# Fitting an antibody to a DUF6593 protein

How can a binder grip greasy side chains that sit among charges of both signs? This site, on a DUF6593 domain-containing protein from Postia placenta, mixes nonpolar groups with acidic loops and lysines. Burying the former is favorable, but burying a charge without a partner is costly.

Target sequence: MSTSEAITRLTLDPDNARNTTITWEDSTVAYTVQTEMSNQGTTMRICKAGGSPVAIIQFRARGSPFNLVSVALGDQEPIAIGKWLSTSMVPFRNHASFKDDSGRKYKWKGTGPGESLQLFAEDDDYKECIARFYYSSKSWKTDPPTTIPATLTLLPRAEEIHDLVVASFLYLERERRVKEAATNIRAEVNVIAGMQASMCINTTC

Starting antibody Fv: VH: EVQLVQSGAEVKKPGESLKISCKGSGYSFTSLKISWVRQMPGKGLEWMGFIIFSNSVINYAPSFQGQVTISADKSISTAYLQWSSLKASDTAMYYCARHNSGIIIGAMASWGQGTLVTVSS VL: DIQMTQSPSSLSASVGDRVTITCRASQSVGYDLAWYQQKPGKAPKLLIYAADILRSGVPSRFSGSGSGTDFTLTISSLQPEDFATYYCQQGSSGILTFGQGTKVEIK

Predicted complex (target, then binder):
């Protein structure tokens, strides 16, 4: 039972990985997230409350001489996203890995459609979850119902590196929602096709 | 841009103590990560260790663990390399180098000018 | 401790030659590899980081390749100002290691 450990809760308002304000439990701003589109592509800026950048992620337009997705961490020069966040080469494993500036390794699990992101550290062979995302939801205990905000919860181990946790989470959650939207579109098409086939069978009888 | 300015050349005798400095200027003061690199005369580069200013984490190369002390004064953006008792074999050029906030890339983009330490009887 | 072995230790080449320097790690370092140029009496200069990303302001005749354990620095057309010693460096796992260096001499 981990209820005896201090838990840090970061609130996303709104529940949007591309454009949101992330606040500490005392409601002070921890991070801002802004996404801007241009003819050169899309830029996602993750900044601390004072405006200094934590990560700048660029989704380049096709035909650019640069990589399609790059990241600049802090004041670091841009690198291809895959050199920062390593994905599993094993099919159907929804993991992404990174390391901190002292060389310690971390793994996000749950990067696929319908899943929820959970962070693990190499320290204990990736056994204990040290950060977890909870989507926003509705509480029906009130009339009108109230919104339970989306939160990213951090145990002390994840809080040690909270800038990296937030930056990697935001990118991966954005990508997860893109995949989820594409999957839902395919699922809807398949349901419609199945209904049409069923209707055809019924009418011939 | 980040610039690193090191303290001046030193001429010392065996057994003496020494503390040399590396002062950074520019942005990203709270995320500063500084390595020390030794180059003995006519030899290659040897990484000695780094310090991360924000949390004072220090990683030493195994061969330098216990041989030198790396420290920092965050309030003046300065890293230090210190010997309690110099040896003639410590005669070398010593560079400091700043890692970008390269959490996963260990490259050293900005280098100081070097501090020549000469230890002779 | 990850050992980095460079080949060759030195080489002589003519202006315009294609020069290739290799660096081998004793275990995988992923993409966490950098290349430096050092001229006599001067601090090292970062050329390439993340194995294959050319630093801004570095001439395009320099390129890097590789991942894991085997890495290559290439100078496509050697120039007189490329006379220098070149080092690889891994930064994996929080302990950094340089290769022993490769001295490039212009004939």
């Amino acid at each position: 039972m981990s209820t005896s450990e201090a838990i840090t809760r970061l609130t996303l308002d709104p529940d949007n990985a591309r454009n949101t304000t992330i606040t500490w439990e005392d409601s002070t701003v921890a991070y801002t997230v802004q996404t801007e589109m241009s003819n050169q592509g899309t830029t996602m800026r993750i900044c601390k409350a004072g405006g200094s950048p934590v990560a700048i992620i660029q989704f380049r337009a096709r035909g650019s001489p640069f990589n399609l997705v790059s990241v600049a961490l802090g004041d670091q020069e841009p690198i291809a996203i895959g050199k920062w966040l390593s994905t599993s080469m094993v099919p159907f494993r929804n993991h992404a890995s990174f390391k901190d500036d002292s060389g310690r390794k971390y793994k996000w699990k749950g990067t696929g459609p319908g899943e929820s992101l959970q962070l693990f550290a190499e320290d204990d062979d990736y056994k204990e979850c040290i950060a977890r995302f909870y989507y926003s939801s509705k509480s029906w205990k009130t009339d009108p119902p109230t919104t339970i905000p989306a939160t990213l919860t951090l145990l002390p181990r994840a809080e040690e590196i909270h800038d990296l946790v937030v930056a990697s989470f935001l990118y991966l959650e954005r990508e997860r929602r893109v995949k989820e939207a594409a999957t839902n579109i395919r699922a809807e098409v398949n349901v419609i096709a199945g209904m049409q086939a069923s209707m055809c069978i019924n009418t011939t009888c | 841009e980040v610039q690193l300015v090191q303290s001046g050349a030193e001429v010392k005798k065996p057994g003496e103590s020494l503390k040399i400095s590396c002062k950074g200027s520019g942005y990203s003061f709270t995320s500063l990560k500084i390595s020390w690199v030794r180059q003995m005369p006519g030899k290659g580069l040897e990484w000695m260790g780094f310090i991360i200013f924000s949390n004072s984490v220090i990683n030493y190369a195994p061969s330098f663990q216990g041989q030198v002390t790396i420290s920092a004064d965050k309030s003046i953006s300065t890293a230090y390399l210190q010997w309690s008792s110099l040896k003639a074999s410590d005669t070398a050029m010593y560079y400091c180098a700043r890692h970008n906030s390269g959490i996963i890339i260990g490259a050293m983009a900005s280098w100081g000018q070097g501090t020549l330490v000469t230890v002779s009887s | 401790d990850i050992q980095m072995t460079q080949s060759p230790s030195s080489l002589s080449a003519s202006v315009g030659d294609r020069v290739t320097i290799t660096c081998r790690a004793s275990q995988s370092v992923g993409y966490d590899l950098a290349w430096y140029q050092q001229k006599p009496g001067k601090a090292p200069k970062l050329l390439i980081y993340a194995a294959d990303i050319l630093r801004s302001g570095v001439p395009s005749r320099f390129s890097g390749s590789g991942s894991g354990t085997d890495f290559t620095l290439t100078i496509s057309s050697l120039q007189p100002e490329d006379f220098a010693t070149y080092y690889c460096q891994q930064g994996s796992s929080g302990i950094l290691t340089f290769g022993q260096g490769t001295k490039v001499e212009i004939k």

H: and L: mark the binder's heavy and light chains, and unprefixed residues are the target's. Numbering is sequential along each chain. All structures and binding outcomes here are computed, not measured.

At the start, H:I103 and H:I104 in CDR-H3 pack against L73, while L:D32 and L:D52 form salt bridges with K99 and K83. Each design is built on, and compared with, the best design so far.

## H:N100Q/L:I53V

How does H:N100Q/L:I53V rate: does it help, hurt or do neither?

Prediction: It helps. In CDR-H3, H:N100 only grazes Q76, while the longer glutamine packs against it. H:S101 also gains packing on D75. In CDR-L2, the smaller L:V53 eases off I79. Glutamine's reach may explain the gain, though neither change is tested alone. Both are kept.

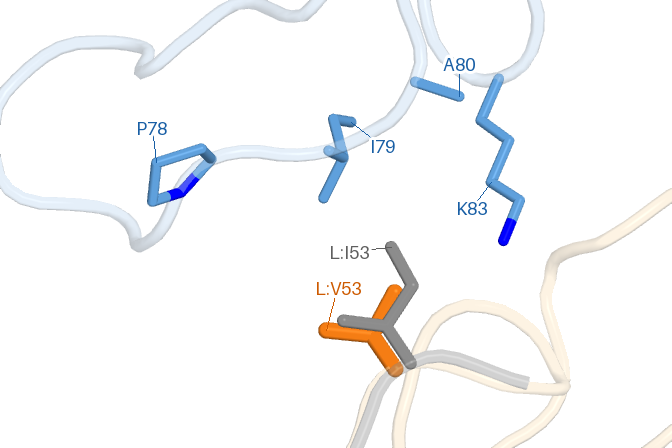
L:I53V near P78, I79 and K83, with the old side chain gray, the new one orange and target residues blue. The close-ups each come from a single predicted structure, whose polar contacts are dashed; the text follows the consensus of the predictions, so the two can differ.

## H:S101K/L:Y31K

With H:S101K/L:Y31K, would the antibody be better at gripping its target, or worse?

Prediction: Much worse. H:S101 lies against D75 and hydrogen-bonds to Q76 through its backbone, and L:Y31 in CDR-L1 rests on K83. The variant has no reliable pose. A lysine facing K83 may be repelled, but either change could be responsible.

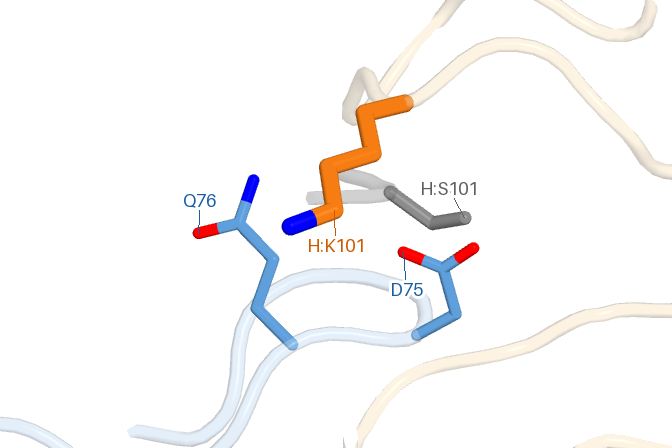
H:S101K beside D75 and Q76.

## H:I103N

Is binding tighter, looser or the same with H:I103N?

Prediction: Looser. Isoleucine packs against L73, D163 and L164 and shares a backbone hydrogen bond with D101. Asparagine merely brushes Q76 and D101. A polar amide probably makes a poor cover for the leucines.

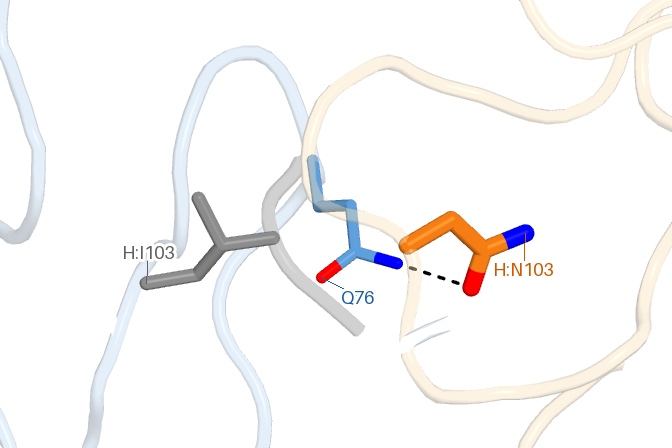
H:I103N near Q76, with the old binder laid onto the new pose.

## H:I104S

Does H:I104S help, hurt or make no difference?

Prediction: It hurts badly. H:I104 sits against L73, W84 and L164, and with serine the model finds no convincing complex. A small hydroxyl side chain likely leaves this nonpolar patch unfilled.

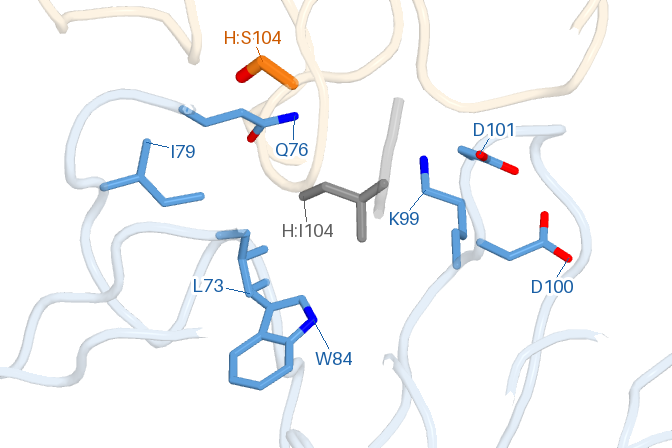
H:I104S near L73, I79 and W84, with the variant laid onto the earlier design's pose.

## H:V57I/L:S92D

Would the antibody bind better or worse with H:V57I/L:S92D?

Prediction: Neither, to any clear degree. H:I57 in CDR-H2 packs on S102, which valine hardly reaches. In CDR-L3, L:D92 trades serine's backbone hydrogen bond to K99 for salt bridges with K99 and K105. These contacts look favorable and do not explain the tie. Neither change is kept.

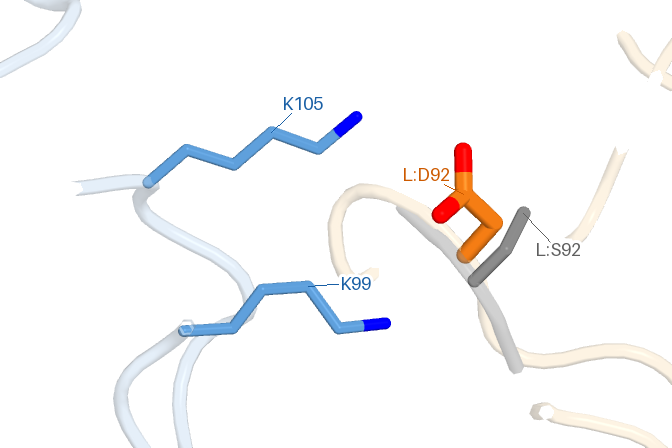
L:S92D beside K99 and K105.

## H:S101T/L:S93H

What is the verdict on H:S101T/L:S93H: tighter, looser or the same?

Prediction: Looser. Threonine hydrogen-bonds to D75, but serine's backbone bond to Q76 disappears, as does the one between H:I103 and D101. L:H93, like the serine before it, only skims the target around S102 and G103. The lost backbone bonds may outweigh the new contacts.

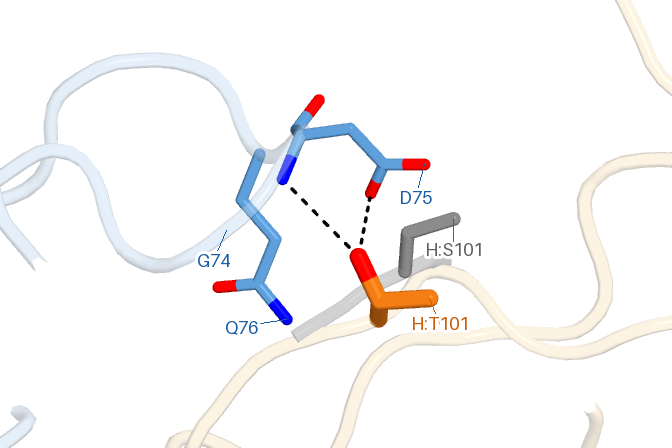
H:S101T beside G74, D75 and Q76.

## H:I105P

Is H:I105P helpful, harmful or neutral?

Prediction: Helpful. Isoleucine packs on D101, S102 and G103, and proline on D101 alone. H:S101 loses its packing on D75 and H:I103 its backbone bond to D101, but H:K33 in CDR-H1 gains a salt bridge with D101. Proline's ring may hold CDR-H3 in a shape that permits this pairing. The change is kept.

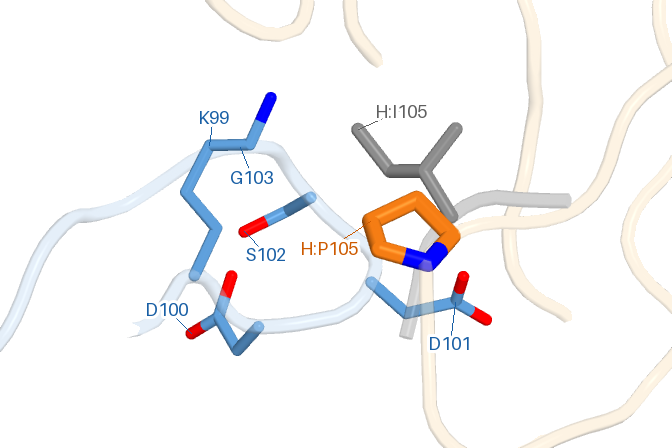
H:I105P beside the target's K99 to G103.

## H:F50L/H:G106E

Would a design carrying H:F50L/H:G106E hold the target better or worse?

Prediction: Far worse, with no trustworthy pose. H:F50 in CDR-H2 packs on S102, and H:G106 lies just within reach of Q76 and D101. Glutamate could crowd that space and repel D101, though losing the aromatic ring may also matter.

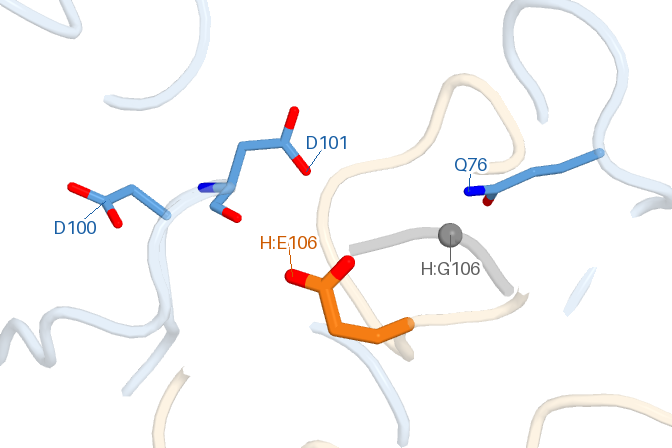
H:G106E near Q76, D100 and D101, with the variant laid onto the earlier design's pose.

## H:P105V

Does H:P105V tighten binding, loosen it or leave it alone?

Prediction: It loosens it. Valine packs on D101 as proline does, but the H:K33 salt bridge goes, along with a backbone hydrogen bond from H:I104 to Q76. This supports the idea that proline works through loop shape.

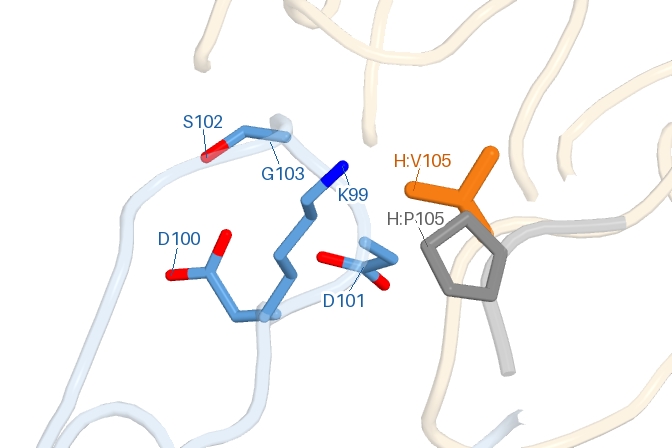
H:P105V beside the target's K99 to G103.

## H:S101E/L:S92D

How does H:S101E/L:S92D rate: helpful, harmful or neutral?

Prediction: Very helpful. H:E101 retains serine's backbone hydrogen bond to D75 and adds one between the two backbones. Its charge is no obvious match for that acidic residue. L:D92 bridges K99 and K105, this time keeping the backbone bond to K99. The same aspartate brings no net gain alongside H:V57I, so its value may depend on context. Both changes are kept.

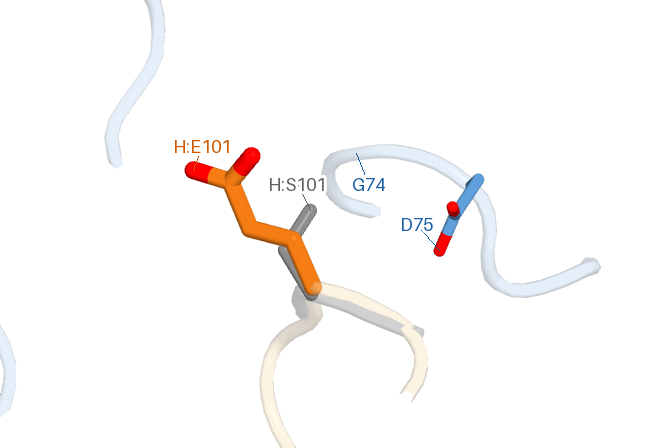
H:S101E beside G74 and D75.

## H:I104F

Would H:I104F make this a better binder or a worse one?

Prediction: Much worse. H:I104 now packs on I79 and W84, with its backbone bonded to Q76. Phenylalanine yields no dependable pose. Since serine also fares badly, the spot seems to need a particular size and shape.

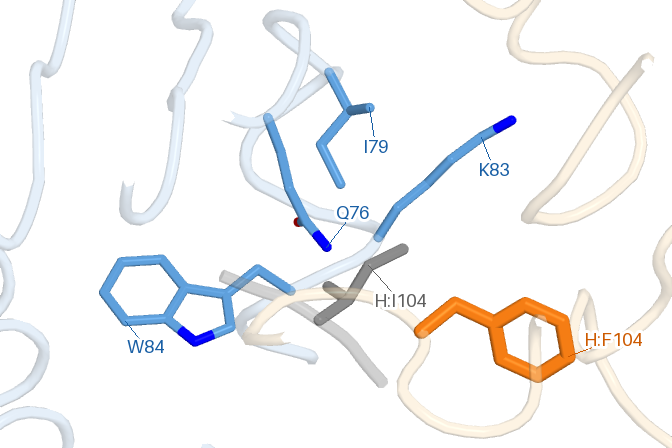
H:I104F near Q76, I79, K83 and W84.

## H:N59D/L:S56R

Is binding tighter, looser or unchanged with H:N59D/L:S56R?

Prediction: Far looser, and the pose becomes uncertain. H:N59 in CDR-H2 hydrogen-bonds to the backbone of S102, and the backbone of L:S56 in CDR-L2 bonds to E77. Aspartate loses the amide's hydrogen-bond donor and arginine adds bulk, but their effects cannot be separated.

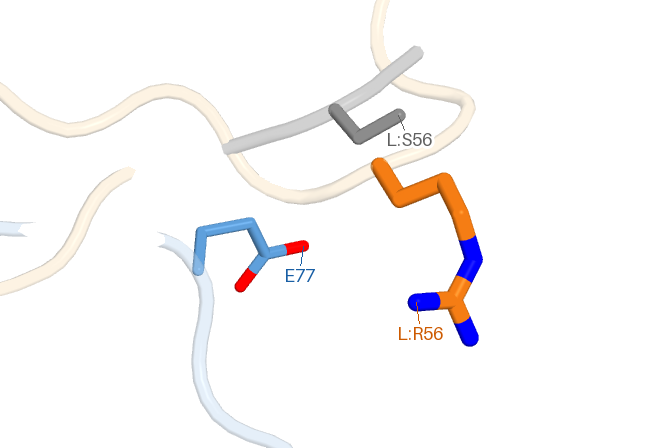
L:S56R beside E77.

## H:E101Y/L:D92W

Does H:E101Y/L:D92W help, hurt or do neither?

Prediction: It hurts greatly, leaving no credible pose. Large rings replace the glutamate whose backbone holds D75 and the aspartate that pairs with K99 and K105. Lost charge pairing, crowding or both may be the cause.

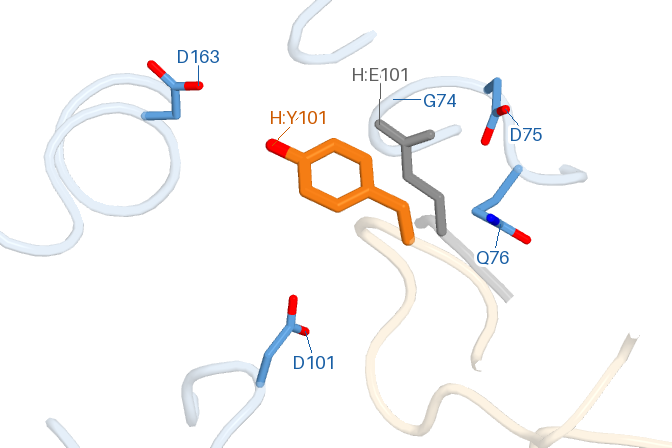
H:E101Y near G74, D75, Q76, D101 and D163.

## H:Q100F/H:I104G

Would the antibody fare better or worse against the target with H:Q100F/H:I104G?

Prediction: Much worse. H:F100 packs on D75 and Q76 as glutamine does, but H:G104 gives up I79, W84 and the backbone bond to Q76. The H:K33 salt bridge also goes, as does packing of H:I103 on V71 and L:Y49 on Q76. Removing isoleucine is the likelier cause, given the other results there.

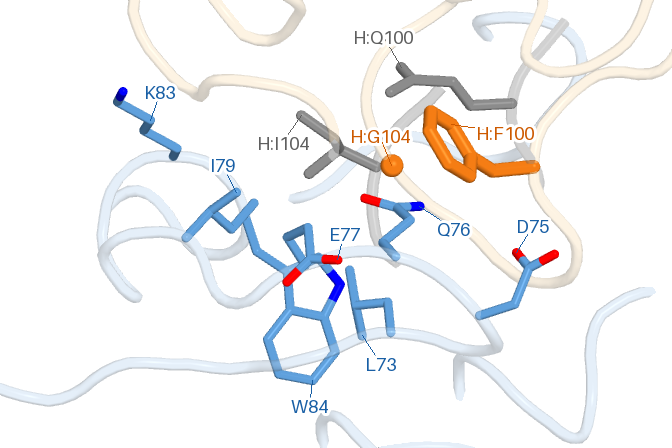
H:I104G and H:Q100F near D75, Q76, I79 and W84.

## H:I104L/L:G91P

What is the verdict on H:I104L/L:G91P: tighter, looser or the same?

Prediction: Much looser, with no reliable pose. Leucine matches isoleucine's size but branches differently, which may spoil the fit against I79 and W84. Proline could equally distort CDR-L3, where L:G91 lightly touches K99.

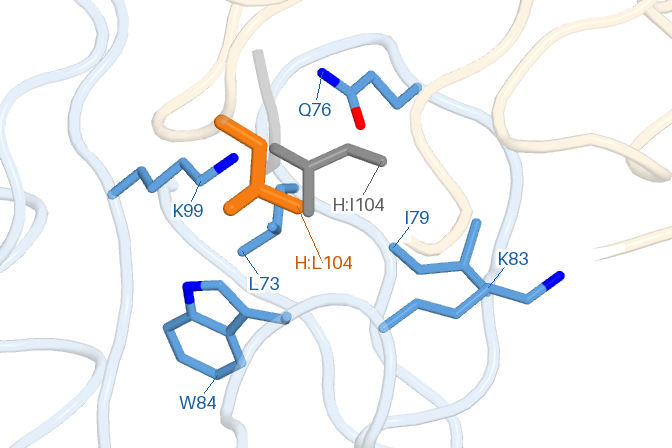
H:I104L near L73, Q76, I79 and W84.

## H:Q100N/H:P105I

Is H:Q100N/H:P105I helpful, harmful or neutral?

Prediction: Very harmful. Both positions revert to their starting residues. H:N100 keeps Q76 but loses D75, and H:I105 packs on Q76 where proline lightly touches Q76 and K99 through D101. The H:K33 salt bridge, the backbone-to-backbone bond of H:E101 with D75, and packing of H:I103 on V71 all vanish, suggesting that the loop shifts.

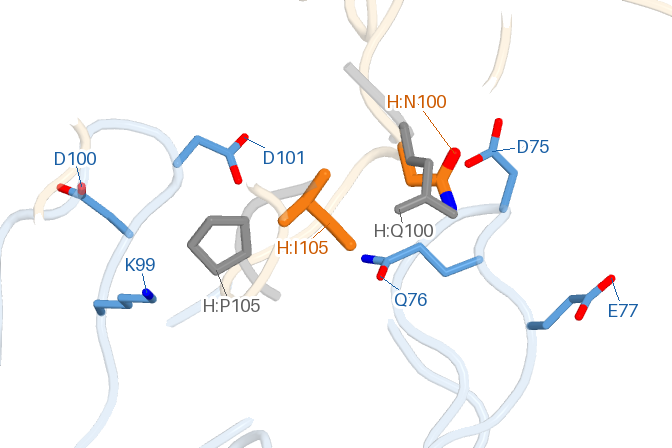
H:Q100N and H:P105I near D75, Q76, K99 and D101.

## What does this target want?

The best design overall carries H:N100Q/H:S101E/H:I105P/L:I53V/L:S92D. It has a confidently modelled interface and is predicted to bind far better than the start.

Final sequence: VH: EVQLVQSGAEVKKPGESLKISCKGSGYSFTSLKISWVRQMPGKGLEWMGFIIFSNSVINYAPSFQGQVTISADKSISTAYLQWSSLKASDTAMYYCARHQEGIIPGAMASWGQGTLVTVSS VL: DIQMTQSPSSLSASVGDRVTITCRASQSVGYDLAWYQQKPGKAPKLLIYAADVLRSGVPSRFSGSGSGTDFTLTISSLQPEDFATYYCQQGDSGILTFGQGTKVEIK

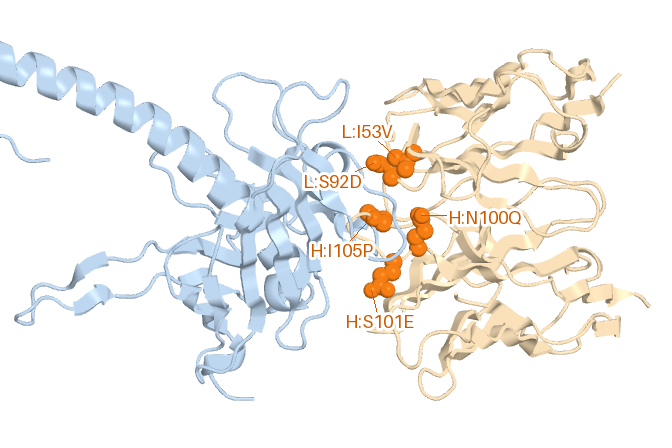
The final complex, with the target pale blue, the binder pale orange and side chains that differ from the start as orange spheres.

The predictions favor isoleucines at H:103 and H:104, together covering V71, L73, I79 and W84, with proline at H:105 apparently shaping their loop. Glutamine at H:100 and glutamate at H:101 hold the D75 and Q76 loop, though each gain comes paired with another change.

Around this core, the models favor matched charges: H:K33 with D101, H:R98 with D75, L:D52 with K83, and L:D32 and L:D92 with K99, the latter also reaching K105. Aromatic H:F50, L:Y31 and L:Y49 pack around the edges, and H:N59 bonds to the backbone of S102.

The predictions argue against polar residues at H:103 or H:104, against shrinking or enlarging H:104, and against replacing H:P105. An added contact is no promise of improvement if it costs bonds elsewhere.